The target is an HTH hxlR-type domain-containing protein from Actinomycetes.

Target sequence: MSPKSQPTVGPAGPDDVRGCSVEAALSAFGDKWSLLAVREIARGTTRFDAMLRETGASRDMLTNRLRRLEDVGVVHRVAYQDRPPRHDYLLTASGADLLPVLVALRAWGDKHVPGVAPDLLVHDCGATVDPVTACRACGEELTPQAVTFVERS

Starting nanobody, numbered sequentially along the chain: QVQLQESGGGLVQPGGSLRLSCAASGRNFIDYAMSWFRQAPGKEREFVAVAYPDGGGTFYADSVQGRFTVSRDDAKNTVYLQMNSLKPEDTAVYYCAIKPAWTLTREYDYWGQGTQVTVSS

In silico complex, binder last:
Amino acid sequence: MSPKSQPTVGPAGPDDVRGCSVEAALSAFGDKWSLLAVREIARGTTRFDAMLRETGASRDMLTNRLRRLEDVGVVHRVAYQDRPPRHDYLLTASGADLLPVLVALRAWGDKHVPGVAPDLLVHDCGATVDPVTACRACGEELTPQAVTFVERS
Amino acid sequence: QVQLQESGGGLVQPGGSLRLSCAASGRNFIDYAMSWFRQAPGKEREFVAVAYPDGGGTFYADSVQGRFTVSRDDAKNTVYLQMNSLKPEDTAVYYCAIKPAWTLTREYDYWGQGTQVTVSS
């Protein structure tokens, strides 16, 4: 059994509280600067200095968050220059599972936060992306009325 | 310095096959998508196929689905395009291109010089 293969009933993570997959995910990337760094990589901005400009983070903050993201396997850095040392920061395949989360978060911000005018995200079907979360088993959208928590035994 | 070199183009009769190769050098491309594009005379460059790393799969333009197969050899930093059942409309210069695999953009960082494929009776 791996350290992260099975949360126990009740507490999860280091705080010994009720098991919560959201809190476990937030321990990996759950702050503004981590998510904005991932967003920049998703937009093709893979160089440190360009990420600083786009996120508005301090150098120390971005360094710390990229190191954390690398440690948890969300990003991978690849050297492109030795003198001075320079790296591209790329999402790993497992880190790419955050991309639908970012798309949903972006959609929420677009809808509910006034004054935001983001670039369009367009799907291969030609439509501006308007994402939904759906049940894989039946294809229906998740709504509060259609889902319920069930306690693990 | 990153370099992409295509090879394997040529003249072939309709219904024939060719295999294109693109060798990439200058860095490790483990988390990059490797793609093929083509451009016929007087037309815009169009997407043909892409191979993602780490089991991310392969994807094809509708016009080549079922006839072309893209694959990669990560140890050699090389991407291949097996083209079967070739048609005259497949005539074009074929380019390989690479980008970071896991982005929401279609911008490609590096492009090869192209190799000509001609399908003619």

All structures and binding effects here are model predictions, and experiments might show something different.

Imagine a mutant that differs from the starting nanobody, our first reference, only by W102F. Trp102, in the binder's CDR3 loop, lies against the target's Leu91, Thr92, Ala93 and Ala96. How would its affinity compare?

Predicted affinity is lower than the reference's, and the mutant has no reliable binding pose. With the rest of the binder as it stands, the smaller ring may cover too little of this mostly nonpolar patch.

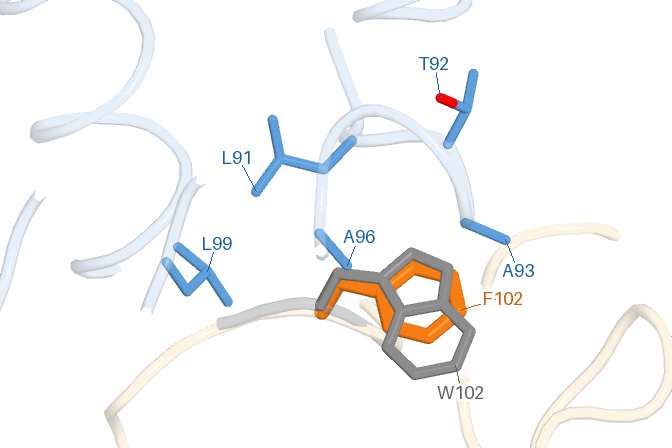
W102F beside target Leu91, Thr92, Ala93 and Ala96, with the old side chain in gray, the new one in orange and target residues in blue. Each close-up shows one of several predicted models, with close polar atoms joined by dashes; the discussion ignores those that don't recur across predictions.

Thr105 in CDR3 rests against Arg43, on a target helix. Does T105A improve binding?

No, it makes predicted binding worse, and the binder's placement becomes uncertain. Alanine lacks threonine's hydroxyl and branched shape, either of which may help seat the loop against the arginine.

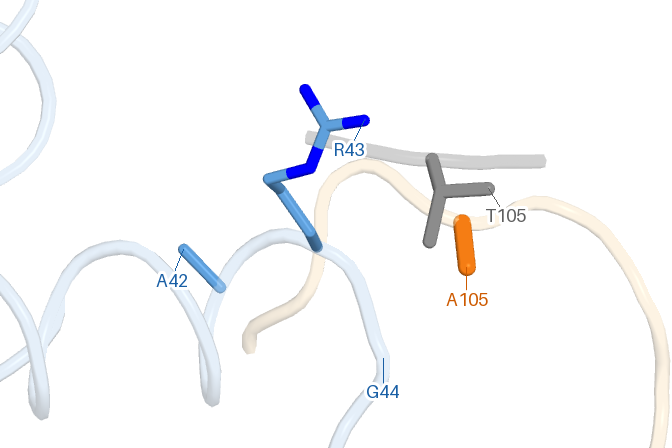
T105A beside target Ala42, Arg43 and Gly44.

The binder's Ile30, in CDR1, only grazes target His76, while its Pro100, in CDR3, sits against target Thr46 and Leu90. How do I30T and P100L together affect the thermodynamic favorability of binding?

It goes down in the prediction, with no dependable pose to inspect. Losing the proline ring could loosen CDR3, but that effect cannot be separated from the edit at position 30.

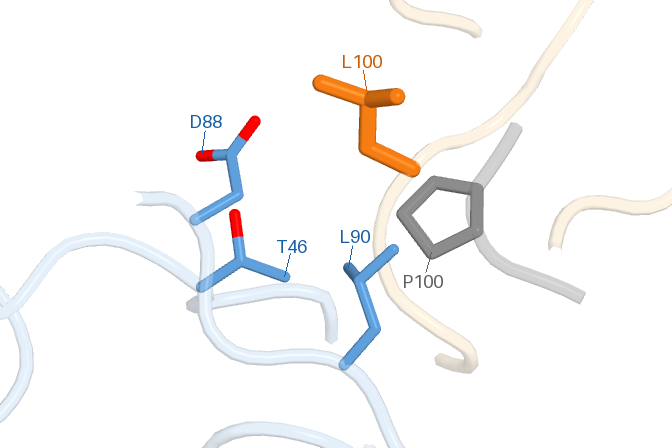
P100L laid onto the reference pose, near target Thr46, Asp88 and Leu90.

Is it true that T105L, which replaces the binder threonine lying against target Arg43, would impair recognition?

True, recognition is predicted to suffer, and no clear binding arrangement emerges. Since both a smaller and a larger nonpolar side chain do worse here, threonine's polarity or its branching near the backbone may matter more than bulk.

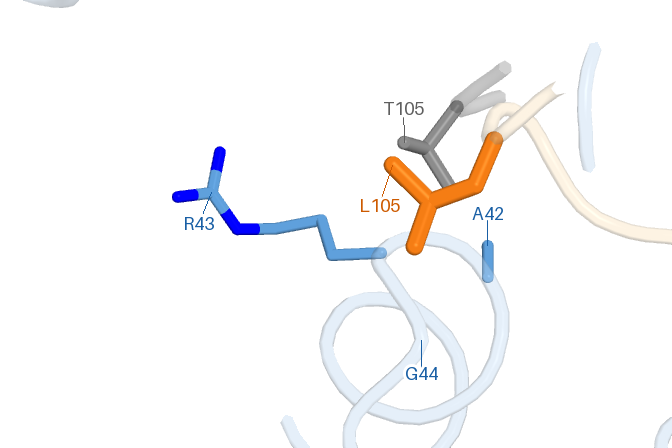
T105L with target Ala42, Arg43 and Gly44.

Thr103 in CDR3 touches the target's Ala42. Is T103F a good idea or a bad idea for binding?

A bad idea, by the prediction: binding drops. The mutant cannot be placed with confidence, but a phenyl ring may be too bulky so close to the target helix. The starting nanobody remains the reference.

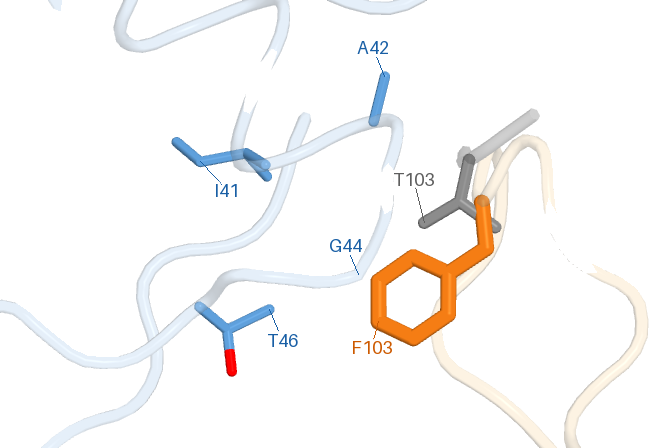
T103F among target Ile41, Ala42, Gly44 and Thr46.

The binder's Arg106 forms a salt bridge with Asp124, in a target loop. Would one anticipate the R106K mutant to bind less well than the reference?

No, better binding is predicted, and this mutant becomes the reference. Lys106 keeps the salt bridge, and over in CDR1, Arg27 gains contact with target Val78. Lysine's slimmer charged tip may let the binder settle a little differently while still pairing with the aspartate.

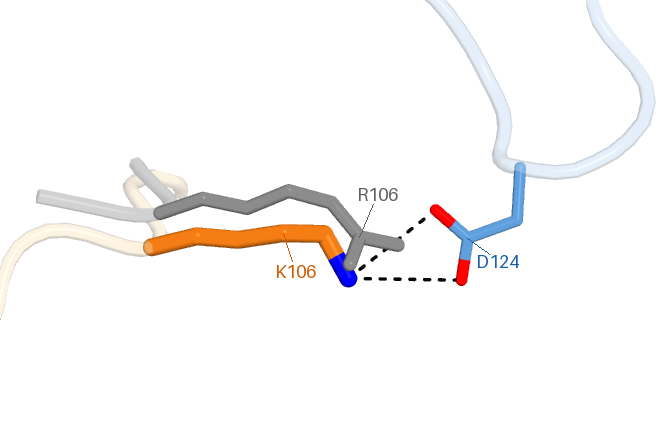
R106K opposite target Asp124.

Now imagine adding I30S and L104M. The binder's Ile30 just brushes target His76. Its Leu104 lies against target Ala42 and Leu99 and makes a backbone-to-backbone hydrogen bond with that alanine. How would affinity compare?

Predicted affinity is higher, and both edits join the reference. Met104 keeps the hydrogen bond and the Leu99 contact, and trades packing against Ala42 for target Val103. Ser30 has no lasting contact, though its neighbor Asp31 now nestles against target His76. The longer, flexible methionine plausibly reaches further along the hydrophobic face of the helix, but either edit could be responsible.

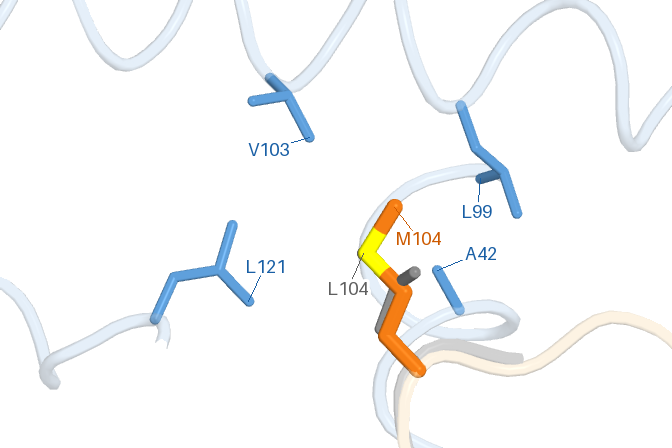
L104M with target Ala42, Leu99, Val103 and Leu121.

In CDR1, Asp31 hydrogen-bonds to target His76 and lies against both it and Leu90. The binder's Tyr32 also rests on that leucine. Do D31K and Y32L together improve binding?

No, they make predicted binding worse. Lys31 touches target His76 and Val78 without the hydrogen bond, and Leu32 hardly reaches Leu90. Elsewhere, binder Pro100 gains contact with target Thr46, while binder Trp102 loses target Thr92. Poorer coverage of Leu90, a nonpolar residue on a target strand, is a plausible cost, and both edits contribute to uncovering it.

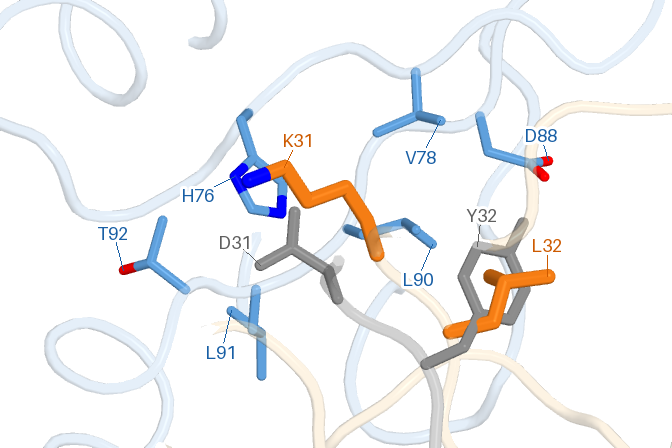
D31K and Y32L facing target His76, Val78, Asp88 and Leu90.

The binder's Asp54, in CDR2, touches target Ala93. In CDR3, Thr103 meets target Ala42, Met104 bonds to that alanine's backbone and reaches target Leu99 and Val103, and Thr105 meets target Arg43. What do D54I, T103W, M104A and T105F together do to the favorability of binding?

It goes down sharply in the prediction, leaving no trustworthy pose. Large rings in place of both threonines may crowd the target helix, while alanine cannot reach as far as methionine. The share of each edit is unknown.

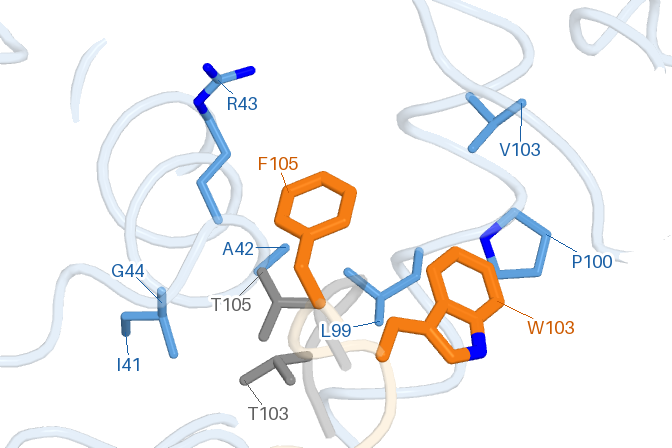
T103W and T105F laid onto the reference pose, near target Ala42, Arg43, Leu99 and Val103.

The binder's Trp102 covers target Leu91, Thr92, Ala93 and Ala96, and its Met104 contacts target Leu99, Val103 and the Ala42 backbone. Is it true that W102Y with M104F would impair recognition?

True, predicted recognition is impaired. Yet Tyr102 keeps the same partners, and Phe104 retains methionine's contacts while adding packing against target Ala42 and Leu121. Binder Asp31 swaps target Leu90 for Val78, binder Tyr32 hydrogen-bonds to target Asp88, and binder Pro100 meets target Thr46. These contacts do not explain the decline, so a fuller-looking interface need not be a better one.

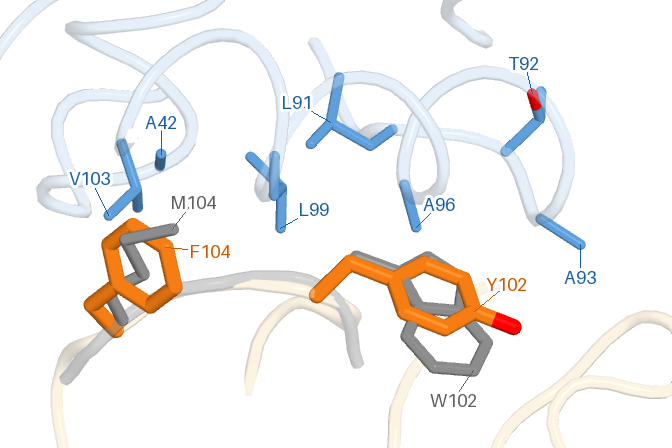
W102Y and M104F with target Ala42, Leu91, Ala96, Leu99 and Val103.

The binder's Asp31 contacts target His76 and Leu90, its Asp54 touches Ala93, its Thr103 touches Ala42, and its Lys106 pairs with Asp124. Is combining D31V, D54F, T103A and K106I a good idea or a bad one?

A bad one: predicted binding drops steeply, and no convincing complex forms. All four edits replace polar side chains with nonpolar ones. Valine cannot make a side-chain hydrogen bond to the target's His76, nor isoleucine a salt bridge to its Asp124, which may account for part of the loss.

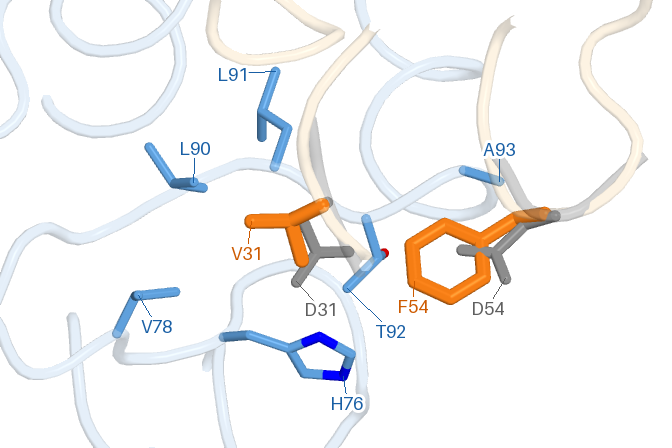
D31V and D54F laid onto the reference pose, near target His76, Val78, Leu90 and Ala93.

The ring of binder Tyr32 lies on target Leu90. Would one anticipate the Y32R mutant to bind less well?

Yes, much weaker binding is predicted, and the pose is unresolved. Although the target's acidic Asp88 is nearby, a flexible, charged arginine is probably a poor substitute for an aromatic face against leucine. Here a single edit is enough for a large loss.

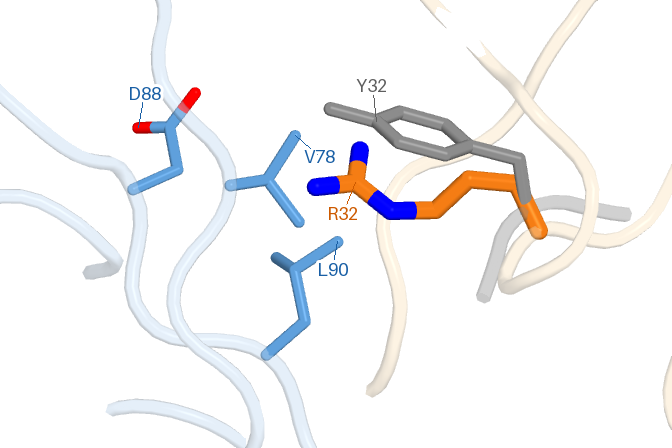
Y32R laid onto the reference pose, near target Val78, Asp88 and Leu90.

Picture the reference with D54E, M104L, K106R and E107N. At present its Asp54 touches target Ala93, its Met104 contacts Leu99, Val103 and the Ala42 backbone, its Lys106 pairs with Asp124, and its Glu107 has no stable target partner. How would affinity compare?

Predicted affinity is lower. Leu104 keeps the backbone bond and packs against target Ala42 and Leu99 but misses Val103, while Arg106 keeps the salt bridge. Neither Glu54 nor Asn107 holds a contact, and binder Asp31 loses target Leu90. Undoing two edits from earlier gains is a likely cause, though the other two may contribute.

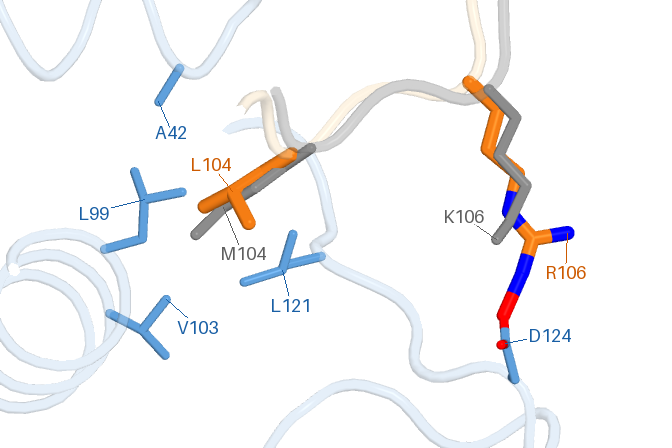
M104L and K106R with target Ala42, Leu99, Val103 and Asp124.

Binder residues Tyr32 and Pro100 both press against target Leu90. Does Y32L combined with P100G improve binding?

No, predicted binding is far worse, with no reliable placement. Both rings that meet the leucine are gone, and glycine may also make CDR3 too mobile. This fits the idea that Leu90 is an anchor shared by CDR1 and CDR3.

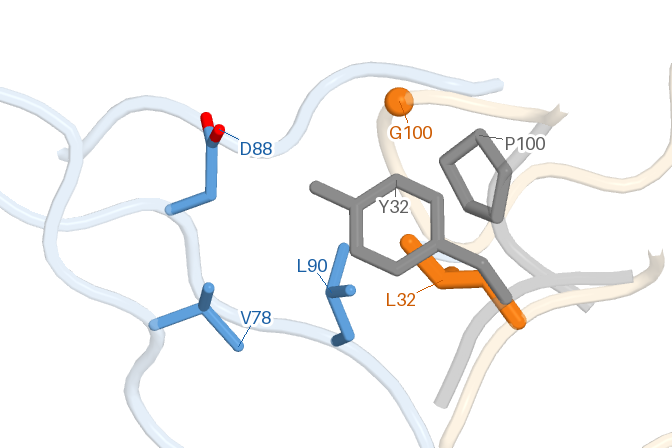
Y32L and P100G laid onto the reference pose, near target Val78, Asp88 and Leu90.

With binder Pro100 against target Leu90 and binder Thr105 against target Arg43, how is the favorability of binding affected by P100G plus T105Y?

The computed favorability falls a long way, and the binding geometry is uncertain. A looser backbone and a bulky ring beside the arginine could both hurt. Every mutant lacking the proline has fared worse, although none changes it alone.

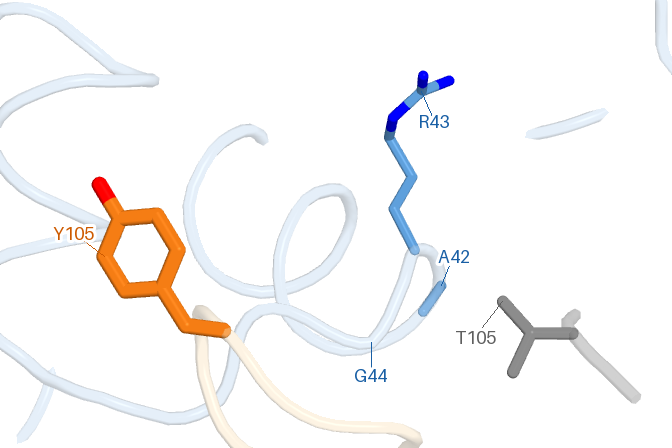
T105Y laid onto the reference pose, near target Ala42, Arg43 and Gly44.

Consider D31G, Y32F, D54E and W102F together. The binder's Asp31 hydrogen-bonds to target His76 and shares Leu90 with binder Tyr32. Its Asp54 touches target Ala93, and its Trp102 covers Leu91, Thr92, Ala93 and Ala96. Is it true that these edits would impair recognition?

Not true; recognition is predicted to improve, and all four enter the reference. Phe32 lies against target Asp88 and Leu90, and Phe102 keeps all of tryptophan's partners. Gly31 gives up the hydrogen bond and only skims target His76 and Leu90, as Glu54 does Ala93. The binder's Asn28, Pro100 and Thr103 gain contacts with the target's Val78, Thr46 and Gly44, respectively.

Smaller side chains at 31, 32 and 102 may let the loops settle closer, though no single edit can take the credit. W102F alone lowers predicted affinity in the starting nanobody, so either its effect depends on its surroundings or the other edits outweigh it.

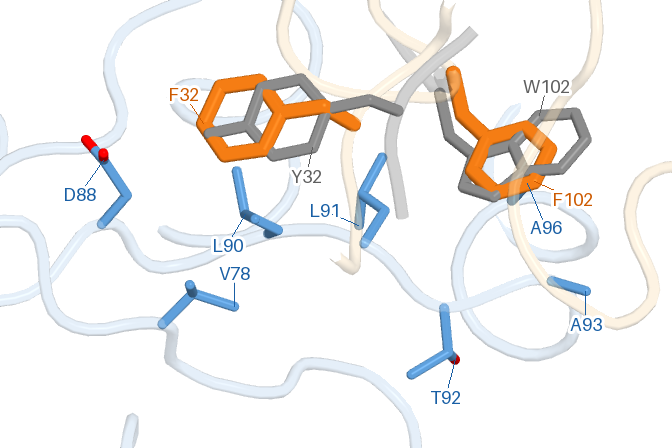
W102F and Y32F with target Asp88, Leu90, Leu91, Thr92, Ala93 and Ala96.

Asn28 in CDR1 now rests on target Val78. Is N28I a good idea or a bad idea for binding?

Neither, really. Predicted binding holds about steady, and the reference keeps Asn28. Ile28 touches the same valine, which suggests that making this contact more hydrophobic adds little.

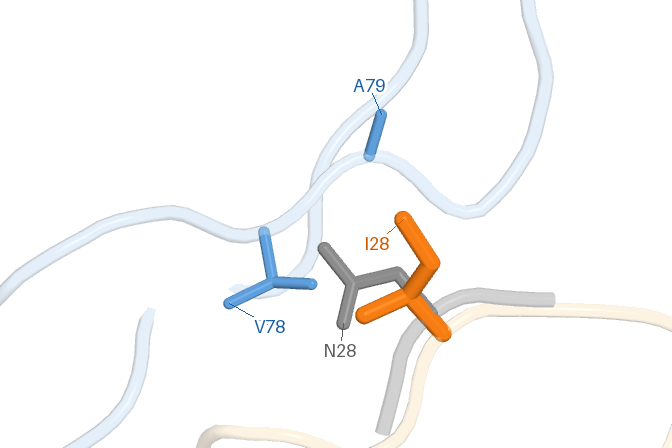
N28I beside target Val78 and Ala79.

The best design overall carries I30S, D31G, Y32F, D54E, W102F, L104M and R106K. It is predicted to bind far better than the starting nanobody, and its interface is modelled with confidence.

Final sequence: QVQLQESGGGLVQPGGSLRLSCAASGRNFSGFAMSWFRQAPGKEREFVAVAYPEGGGTFYADSVQGRFTVSRDDAKNTVYLQMNSLKPEDTAVYYCAIKPAFTMTKEYDYWGQGTQVTVSS

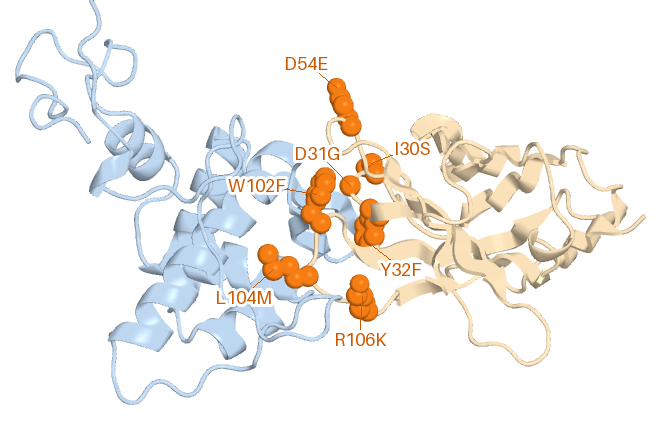
The whole final complex, with the target in pale blue, the binder in pale orange and side chains that differ from the start as orange spheres.

Against this target, the predictions favor nonpolar side chains that fit particular patches. An aromatic ring at binder position 32 and proline at 100 cover target Leu90. Another aromatic ring at 102 lies over target Leu91, Thr92, Ala93 and Ala96, with phenylalanine favored only in the company of other edits. Methionine at 104 reaches target Leu99 and Val103 while its backbone bonds to Ala42.

Around these, the predictions favor small, polar threonines at binder positions 103 and 105, beside target Ala42 to Gly44, and lysine over arginine at 106, opposite target Asp124. Binder Arg27 pairs with target Asp88 and rests on Tyr80, despite the like charge of target Arg47 nearby, but no edit tests it. Binder position 28 accepts asparagine or isoleucine, and 30 and 31 can be small.

The predictions argue against removing the ring at binder position 32, putting a bulky ring at 103 or replacing Thr105. On the evidence of combined edits only, they also disfavor losing the binder's Pro100 or turning several of its polar contacts nonpolar at once.